Side-chain preferences of a minibinder for a bacterial anti-sigma factor

The target is a bacterial anti-sigma factor, a type of protein that restrains a sigma factor and thereby regulates transcription. Its binding site consists of short strands and adjoining loops, which a helical minibinder of 67 residues covers with its first two helices and the loop between them.

Target sequence: MTTTLNHTSTPIPADDRYWIPLGEGVWAMPLRFDGTERTLRLKVLPGTVVGRHKHEGFVHALNISGKRQLGSGEIAGPGDYIFEPVGNEDSWACVGDEPCIIHIVMSGRLTYVDQQGNEIDYTDTPKLRDQYLAFCKERNLTPIALGSAAAAA

Starting binder sequence: EKKQIKALRAIKRFVNSFIKSGYPDEAHARYLLNKIKRILSDKNLSPSLRREFEKLYEIVKKMLKAN

Folding the sequences together gives this model.
């Protein structure tokens, strides 16, 4: 049973049952949907590459655990913060021996691109919310009331 | 060891990602070569695991040179 909550101070628990698969070695735990914005945690297994992608919105990312290597070669570890401005393009991979857990607040469309810059896939707040609800229905889990989504205009 | 088997799985995942993309990011490829080299320096590495890591090393090395 889903409800739309506009504002709440009630804690949203980090419940491991709600890791939804996004692809090989990647899961998301959604925590908030608010228009074009979404808050989520990402879990990425060692050796997994998050392919080259462009952000049409902002990204604030806190690395909770594990290590990830950016396309520059720089490594973010536990406690590190990365801000990605609108238009940022990068790829990254989970390195080291532990899964990378990242807390993310972001907005807008994320577009995966091939070597020539052509779009091959995308995600946004409505798409993630639809995946979340479908996952909950498939697994007979009660969706947590995390808010509502809108596509960017 | 179980740690070496976990590393093998992660490195295979990395390599498969490079094969699918057709264009390995240089920083990720260099990271992977260094990690495999360190593993291969372990005198206790079993012959079968050594063969697996050597195959992956050559694959990544060839991909990096083709760039």
């Amino acid at each position: 049973m889903t409800t739309t909550l506009n504002h709440t101070s009630t804690p949203i628990p980090a419940d491991d049952r709600y890791w939804i698969p996004l692809g090989e070695g990647v899961w998301a735990m959604p925590l908030r949907f608010d228009g074009t914005e979404r808050t989520l945690r990402l879990k990425v297994l060692p050796g997994t590459v998050v392919g080259r992608h462009k952000h049409e919105g902002f990204v604030h990312a806190l690395n909770i655990s594990g290590k990830r290597q950016l396309g520059s070669g720089e490594i973010a570890g536990p406690g590190d913060y990365i801000f990605e401005p609108v238009g940022n393009e990068d790829s990254w991979a989970c390195v080291g021996d532990e899964p990378c857990i990242i807390h993310i607040v972001m907005s807008g469309r994320l577009t995966y691109v091939d070597q020539q810059g052509n779009e091959i896939d995308y995600t946004d707040t409505p798409k993630l919310r639809d995946q979340y609800l479908a996952f909950c229905k498939e697994r007979n889990l009660t969706p947590i009331a995390l808010g509502s989504a809108a596509a960017a205009a | 060891e179980k740690k070496q088997i976990k590393a093998l799985r992660a490195i295979k995942r990395f390599v498969n990602s490079f094969i699918k993309s057709g264009y390995p990011d240089e920083a990720h490829a260099r990271y992977l070569l260094n990690k495999i080299k360190r593993i291969l320096s372990d005198k206790n590495l079993s012959p079968s695991l050594r063969r697996e890591f050597e195959k992956l090393y050559e694959i990544v090395k060839k991909m990096l040179k083709a760039n």

Initially, helix 1 lies along target residues L45 to V49, the connecting loop reaches target R52, S91 and Q115, and helix 2 meets target Q69 and the stretch from W92 to D97. All structures and effects described here are computed predictions, evaluated at the interface rather than measured. Each candidate introduces substitutions into the template, the best binder so far, and is compared with it. Residues belong to the binder unless marked as the target's.

(1) A10→V, R13→K, F14→L and K35→E together rank lower than the starting design. In helix 1, V10 still touches target P46, but K13 loses target L45 and T48, while L14 gives up target V49, A93 and a backbone hydrogen bond to G47. In helix 2, the charge reversal removes the salt bridge to target D97. Any of these losses could contribute.

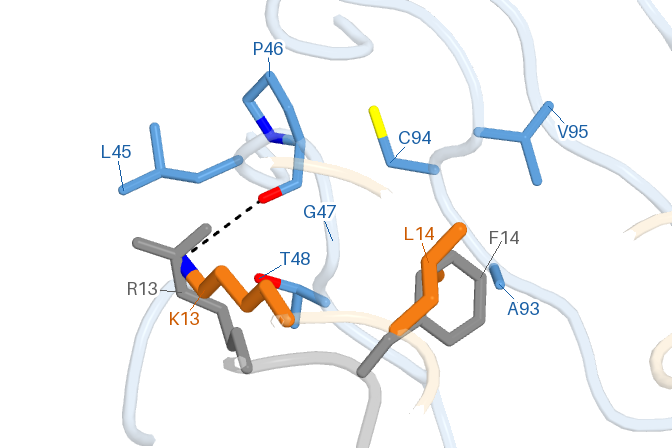
F14→L and R13→K beside target L45 to T48 and A93 to V95, with old side chains gray, new ones orange and target residues blue. Throughout, dashed lines are the polar contacts of just the one model drawn; the description keeps to bonds found in a majority of the models.

(2) The candidate with K20→Y, S21→D and A27→S is much less likely to bind, by the model. The original residues only graze the target, at E24, Q115 and Q69 to G73 respectively, yet the candidate cannot be placed reliably. Such light contacts do not explain the result.

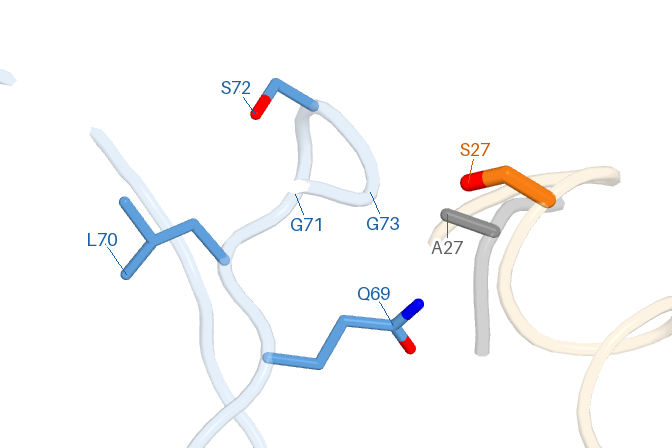
A27→S, overlaid on the template's pose, near target Q69 to G73.

(3) F14→Y is predicted to be harmful. Tyrosine keeps the backbone hydrogen bond to target G47 and the packing against G47, V49, A93 and V95, although nearby H28 slips away from target A93. The added hydroxyl may be poorly accommodated on this largely nonpolar patch.

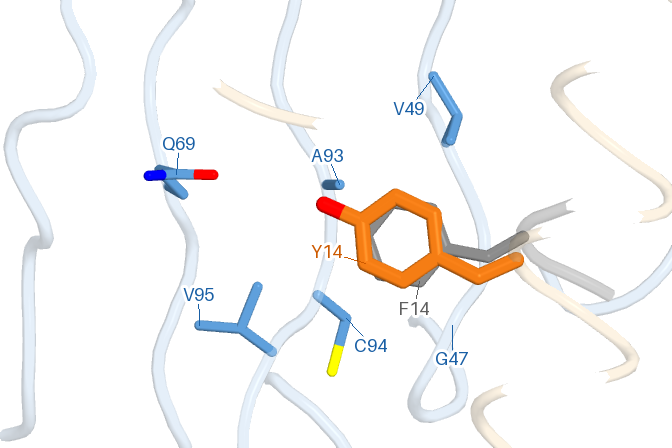
F14→Y among target G47, V49, A93 and V95.

(4) F14→L alone is far inferior by the score. No dependable binding arrangement emerges, suggesting that hydrophobicity is not enough and that leucine's shape fits poorly where the ring lay. The first candidate retained a pose with this same leucine, so the severity depends on context.

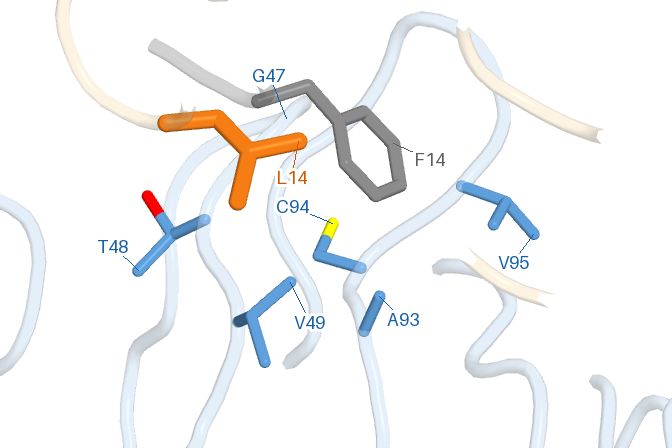
F14→L facing target G47 to V49 and A93 to V95.

(5) A10→I is predicted to stabilize the complex. Alanine touches only target P46, whereas isoleucine also reaches target D97, plausibly filling space between the two loops. Elsewhere, F18 gains contact with target V49 and S17 a hydrogen bond to the target G47 backbone, while G22 loses its bond to target Q115. This candidate becomes the template.

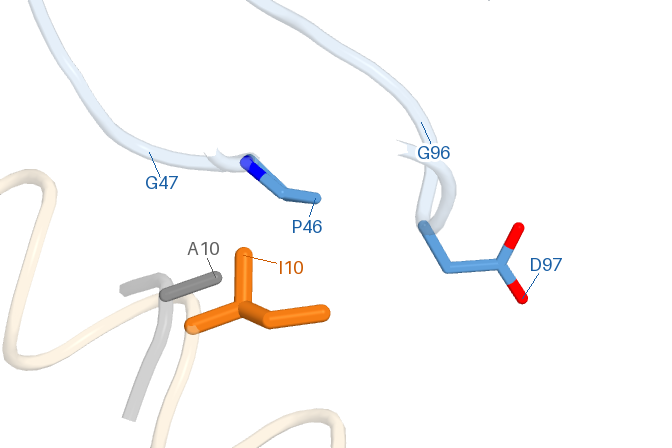
A10→I beside target P46, G47, G96 and D97.

(6) K20→L is predicted to be harmless but brings no gain. In the template, this helix 1 lysine forms a salt bridge with target E24, whereas leucine makes no lasting contact. The charge pair seems to contribute little, perhaps because water competes for it. The template keeps K20.

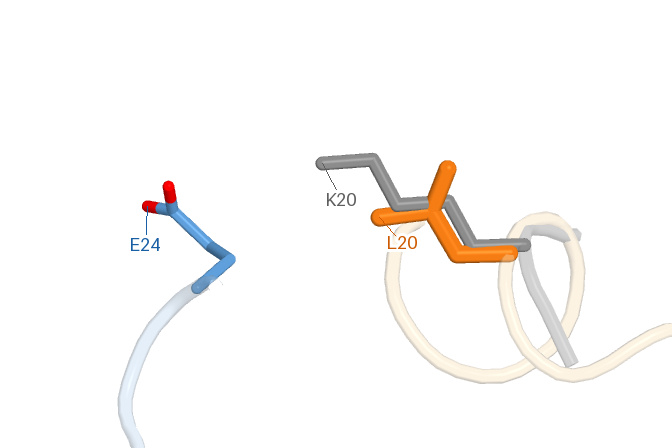
K20→L opposite target E24.

(7) Combining K6→N, S21→T, A27→Q and H28→I is predicted to destabilize the complex greatly, leaving its arrangement uncertain. The first three positions have little or no target contact. H28, however, hydrogen-bonds to target Q69 and S91 and packs against Q69, L70, W92 and A93. Isoleucine cannot supply those side-chain bonds, making it the likeliest cause, though an unproven one.

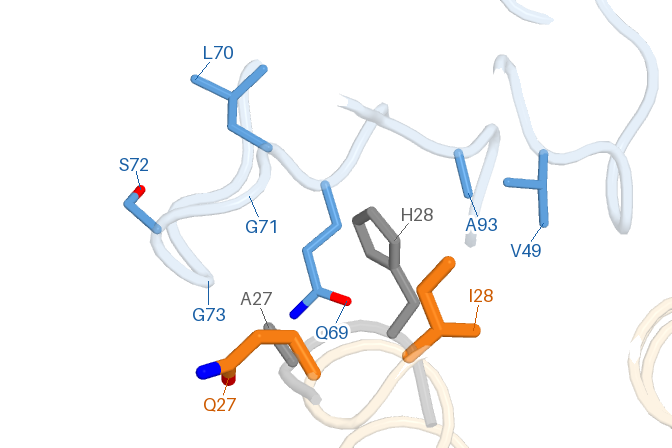
H28→I and A27→Q near target Q69 to G73 and A93.

(8) With R13→L, F14→Y, D25→L and A27→L, the candidate ranks far lower and has no reliable pose. It replaces the arginine that hydrogen-bonds to the target P46 backbone and the loop aspartate that pairs with target R52 and S91. Leucine offers neither kind of polar interaction, and Y14 is already unfavorable alone, so several penalties may accumulate.

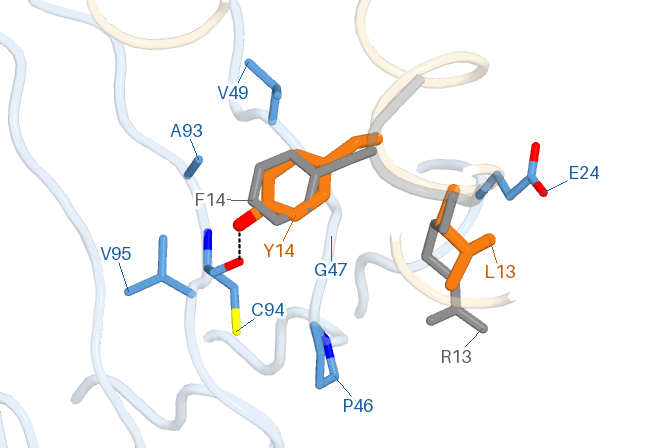
F14→Y and R13→L near target P46, G47, V49 and A93.

(9) F14→V makes binding much less likely, by the model, which finds no convincing placement. Short and branched close to the backbone, valine probably cannot span target G47, V49 and A93 as phenylalanine does. It is also a poorer helix former.

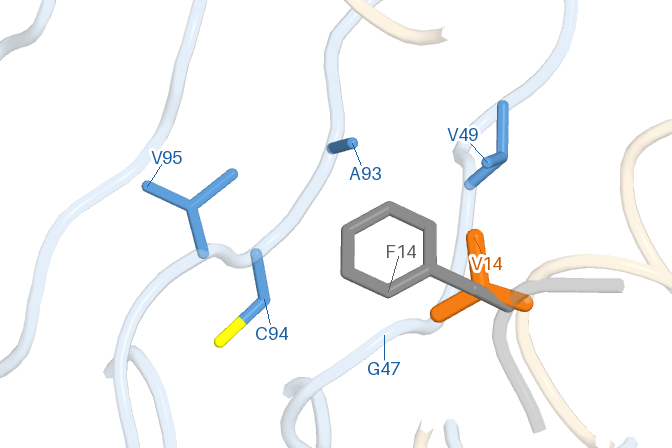
F14→V facing target G47, V49 and A93 to V95.

(10) The combination of F14→M, D25→N and A27→N is superior by the score. Flexible methionine preserves the backbone hydrogen bond and packing at target G47, though it loses V49 and A93. N25 trades target R52 and S91 for a hydrogen bond to the G71 backbone. N27, where alanine scarcely made contact, bonds to the backbone of target G71 and S72 and packs against S72 and G73. Amides suit such exposed backbone, but no substitution is isolated here. All three enter the template.

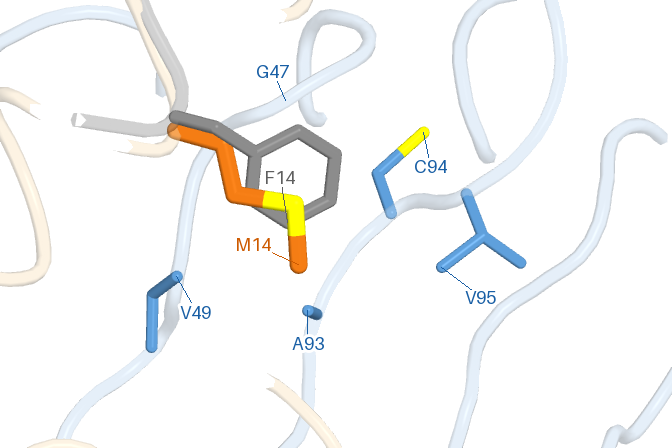
F14→M facing target G47, V49 and A93 to V95.

(11) P24→V, with the reversions N25→D and N27→A, is predicted to be very harmful. D25 regains target R52 and S91, but the bonds to the target G71 and S72 backbone disappear, and H28 changes its hydrogen-bonding partners. Since M14 remains, the asparagines seem important as a pair, although V24, which only brushes target Q115, may also disturb the binder's loop.

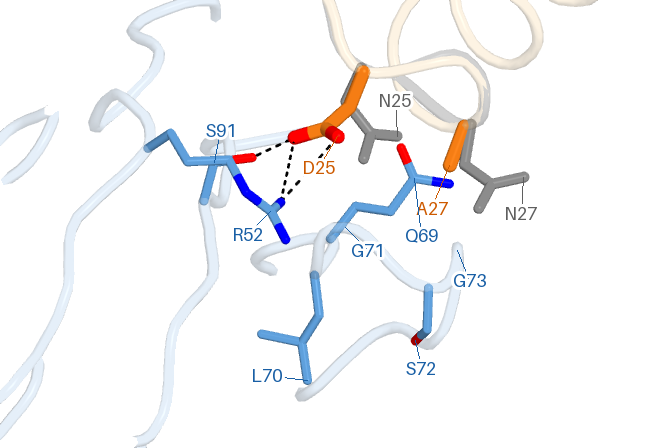
N27→A and N25→D near target R52, Q69 to G73 and S91.

(12) H28→V ranks far below the template and yields no trustworthy pose. This single substitution isolates the histidine early in helix 2. Its ring combines hydrogen bonds to target Q69 and S91 with packing against L70, W92 and A93, a dual role that a small aliphatic side chain presumably cannot fill.

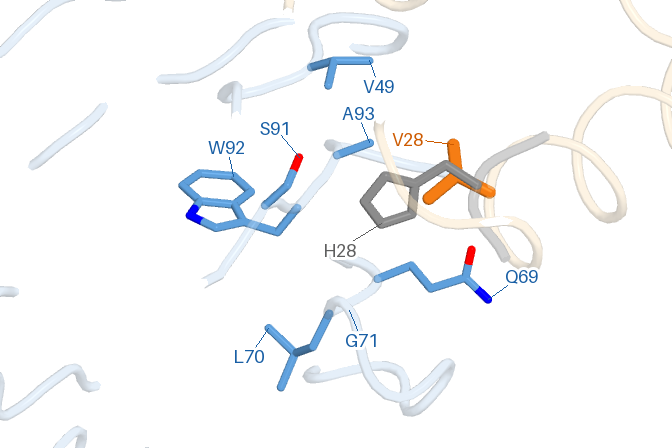
H28→V among target Q69, L70 and S91 to A93.

(13) S17→F leaves the ranking essentially unchanged. The ring keeps serine's contact with target V49 and adds G51, but neighboring F18 loses V49, so gain and loss may cancel. The template retains S17.

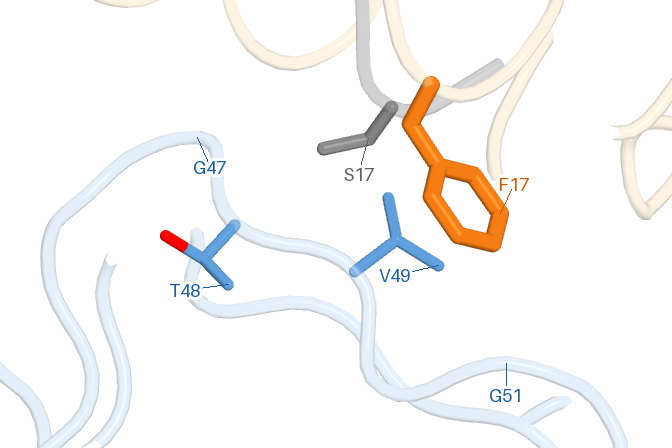
S17→F beside target G47 to V49 and G51.

(14) Together, M14→Q, Y23→W and Y31→L are predicted to destabilize the complex markedly. Q14 loses the backbone hydrogen bond to target G47. In the loop, W23 keeps only target Q115, losing tyrosine's contacts with R52, V113 and D114. In helix 2, L31 still packs against target Q69 and V95 but lacks a hydroxyl to bond to the G96 backbone. The individual costs cannot be separated.

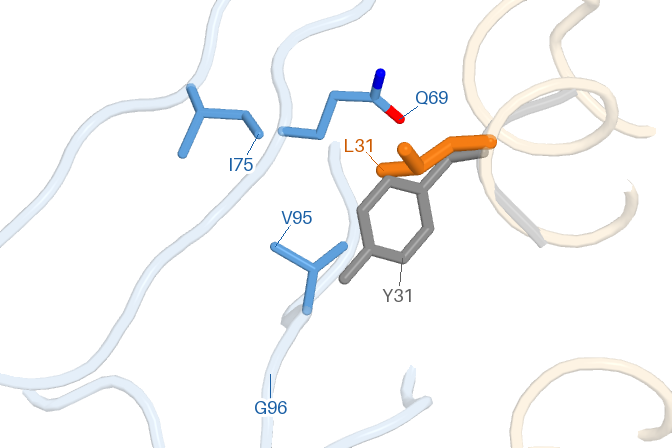
Y31→L near target Q69, I75, V95 and G96.

(15) The candidate carrying S17→F, S41→A, K43→P and S48→E ranks higher. F17 now packs against target E24 and T48 as well as V49. The other substitutions, in helix 2, the following loop and helix 3, make no sustained target contact. Because S17→F alone is neutral, they may help indirectly, perhaps by steadying the fold. The new template includes all four.

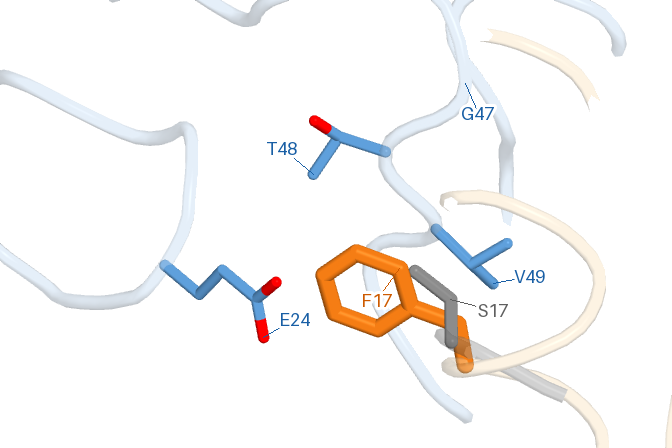
S17→F beside target E24 and G47 to V49.

(16) P24→V, L33→I and K35→T give a candidate that is inferior by the score. Positions 24 and 33 have no persistent target contact before or after, whereas threonine abolishes the salt bridge from position 35 to target D97. F17 and K20 also lose target E24. The missing charge is a plausible cause, though changes to the fold remain possible.

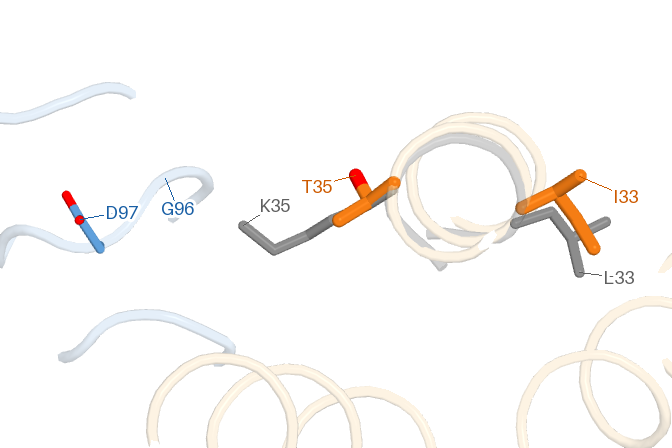
K35→T and L33→I, with target G96 and D97.

(17) N27→Q is predicted to be neutral. The longer amide still packs against target S72 and G73 but drops the hydrogen bonds to the G71 and S72 backbone. Covering this loop may therefore matter more than those particular bonds. N27 stays in the template.

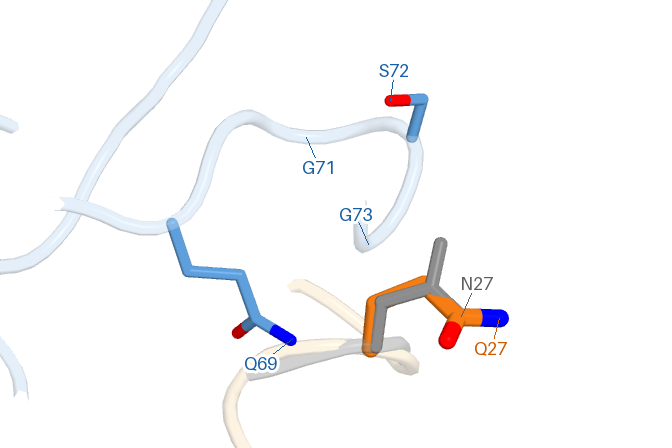
N27→Q near target Q69 and G71 to G73.

(18) With F17→N, K20→R and Y23→N, the candidate is less likely to bind, by the model. R20 preserves the salt bridge to target E24, and N23 still touches target Q115. N17, however, reaches only target V49, losing E24 and T48, and H28 exchanges its bonds to target Q69 and S91 for bonds to the Q69 and L70 backbone. Removing two aromatic rings plausibly reduces the buried surface.

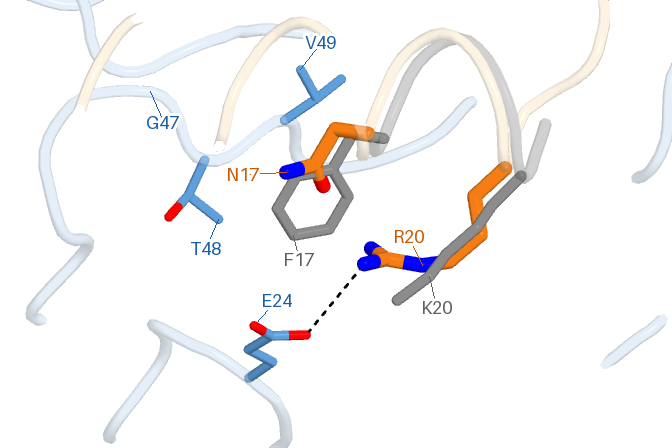
F17→N and K20→R near target E24 and G47 to V49.

The best design overall is candidate 15, which ranks far above the start and has a confidently predicted interface. It carries A10→I, F14→M, S17→F, D25→N, A27→N, S41→A, K43→P and S48→E.

Final binder sequence: EKKQIKALRIIKRMVNFFIKSGYPNENHARYLLNKIKRILADPNLSPELRREFEKLYEIVKKMLKAN

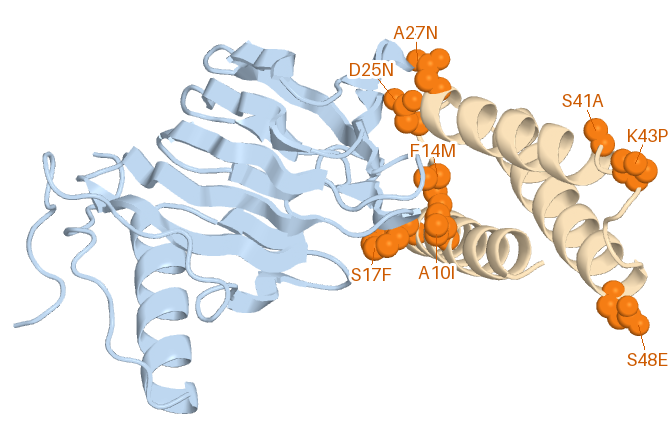
The final complex, with the target pale blue, the binder pale orange and side chains that differ from the start as orange spheres.

Along helix 1, the predictions favor nonpolar side chains of particular shapes: isoleucine at position 10 against target P46, and methionine or phenylalanine at 14, where the backbone bonds to target G47. Leucine, valine and tyrosine at 14 are best avoided. F17 and F18 cover target V49, although F17 brings a gain only alongside distant substitutions. The salt bridge from K20 appears dispensable.

Across the loop and helix 2, the predictions favor polar groups that also pack. H28, set among target Q69, L70 and S91 to A93, is the clearest requirement and should not give way to an aliphatic residue. Target G71 to G73 appear to prefer neutral amides, with asparagine at 25 and asparagine or glutamine at 27. On weaker evidence, drawn only from combined substitutions, the predictions also favor keeping R13 at target P46, Y23 at target Q115, Y31 at target V95 and G96, and a positive charge at 35 opposite target D97.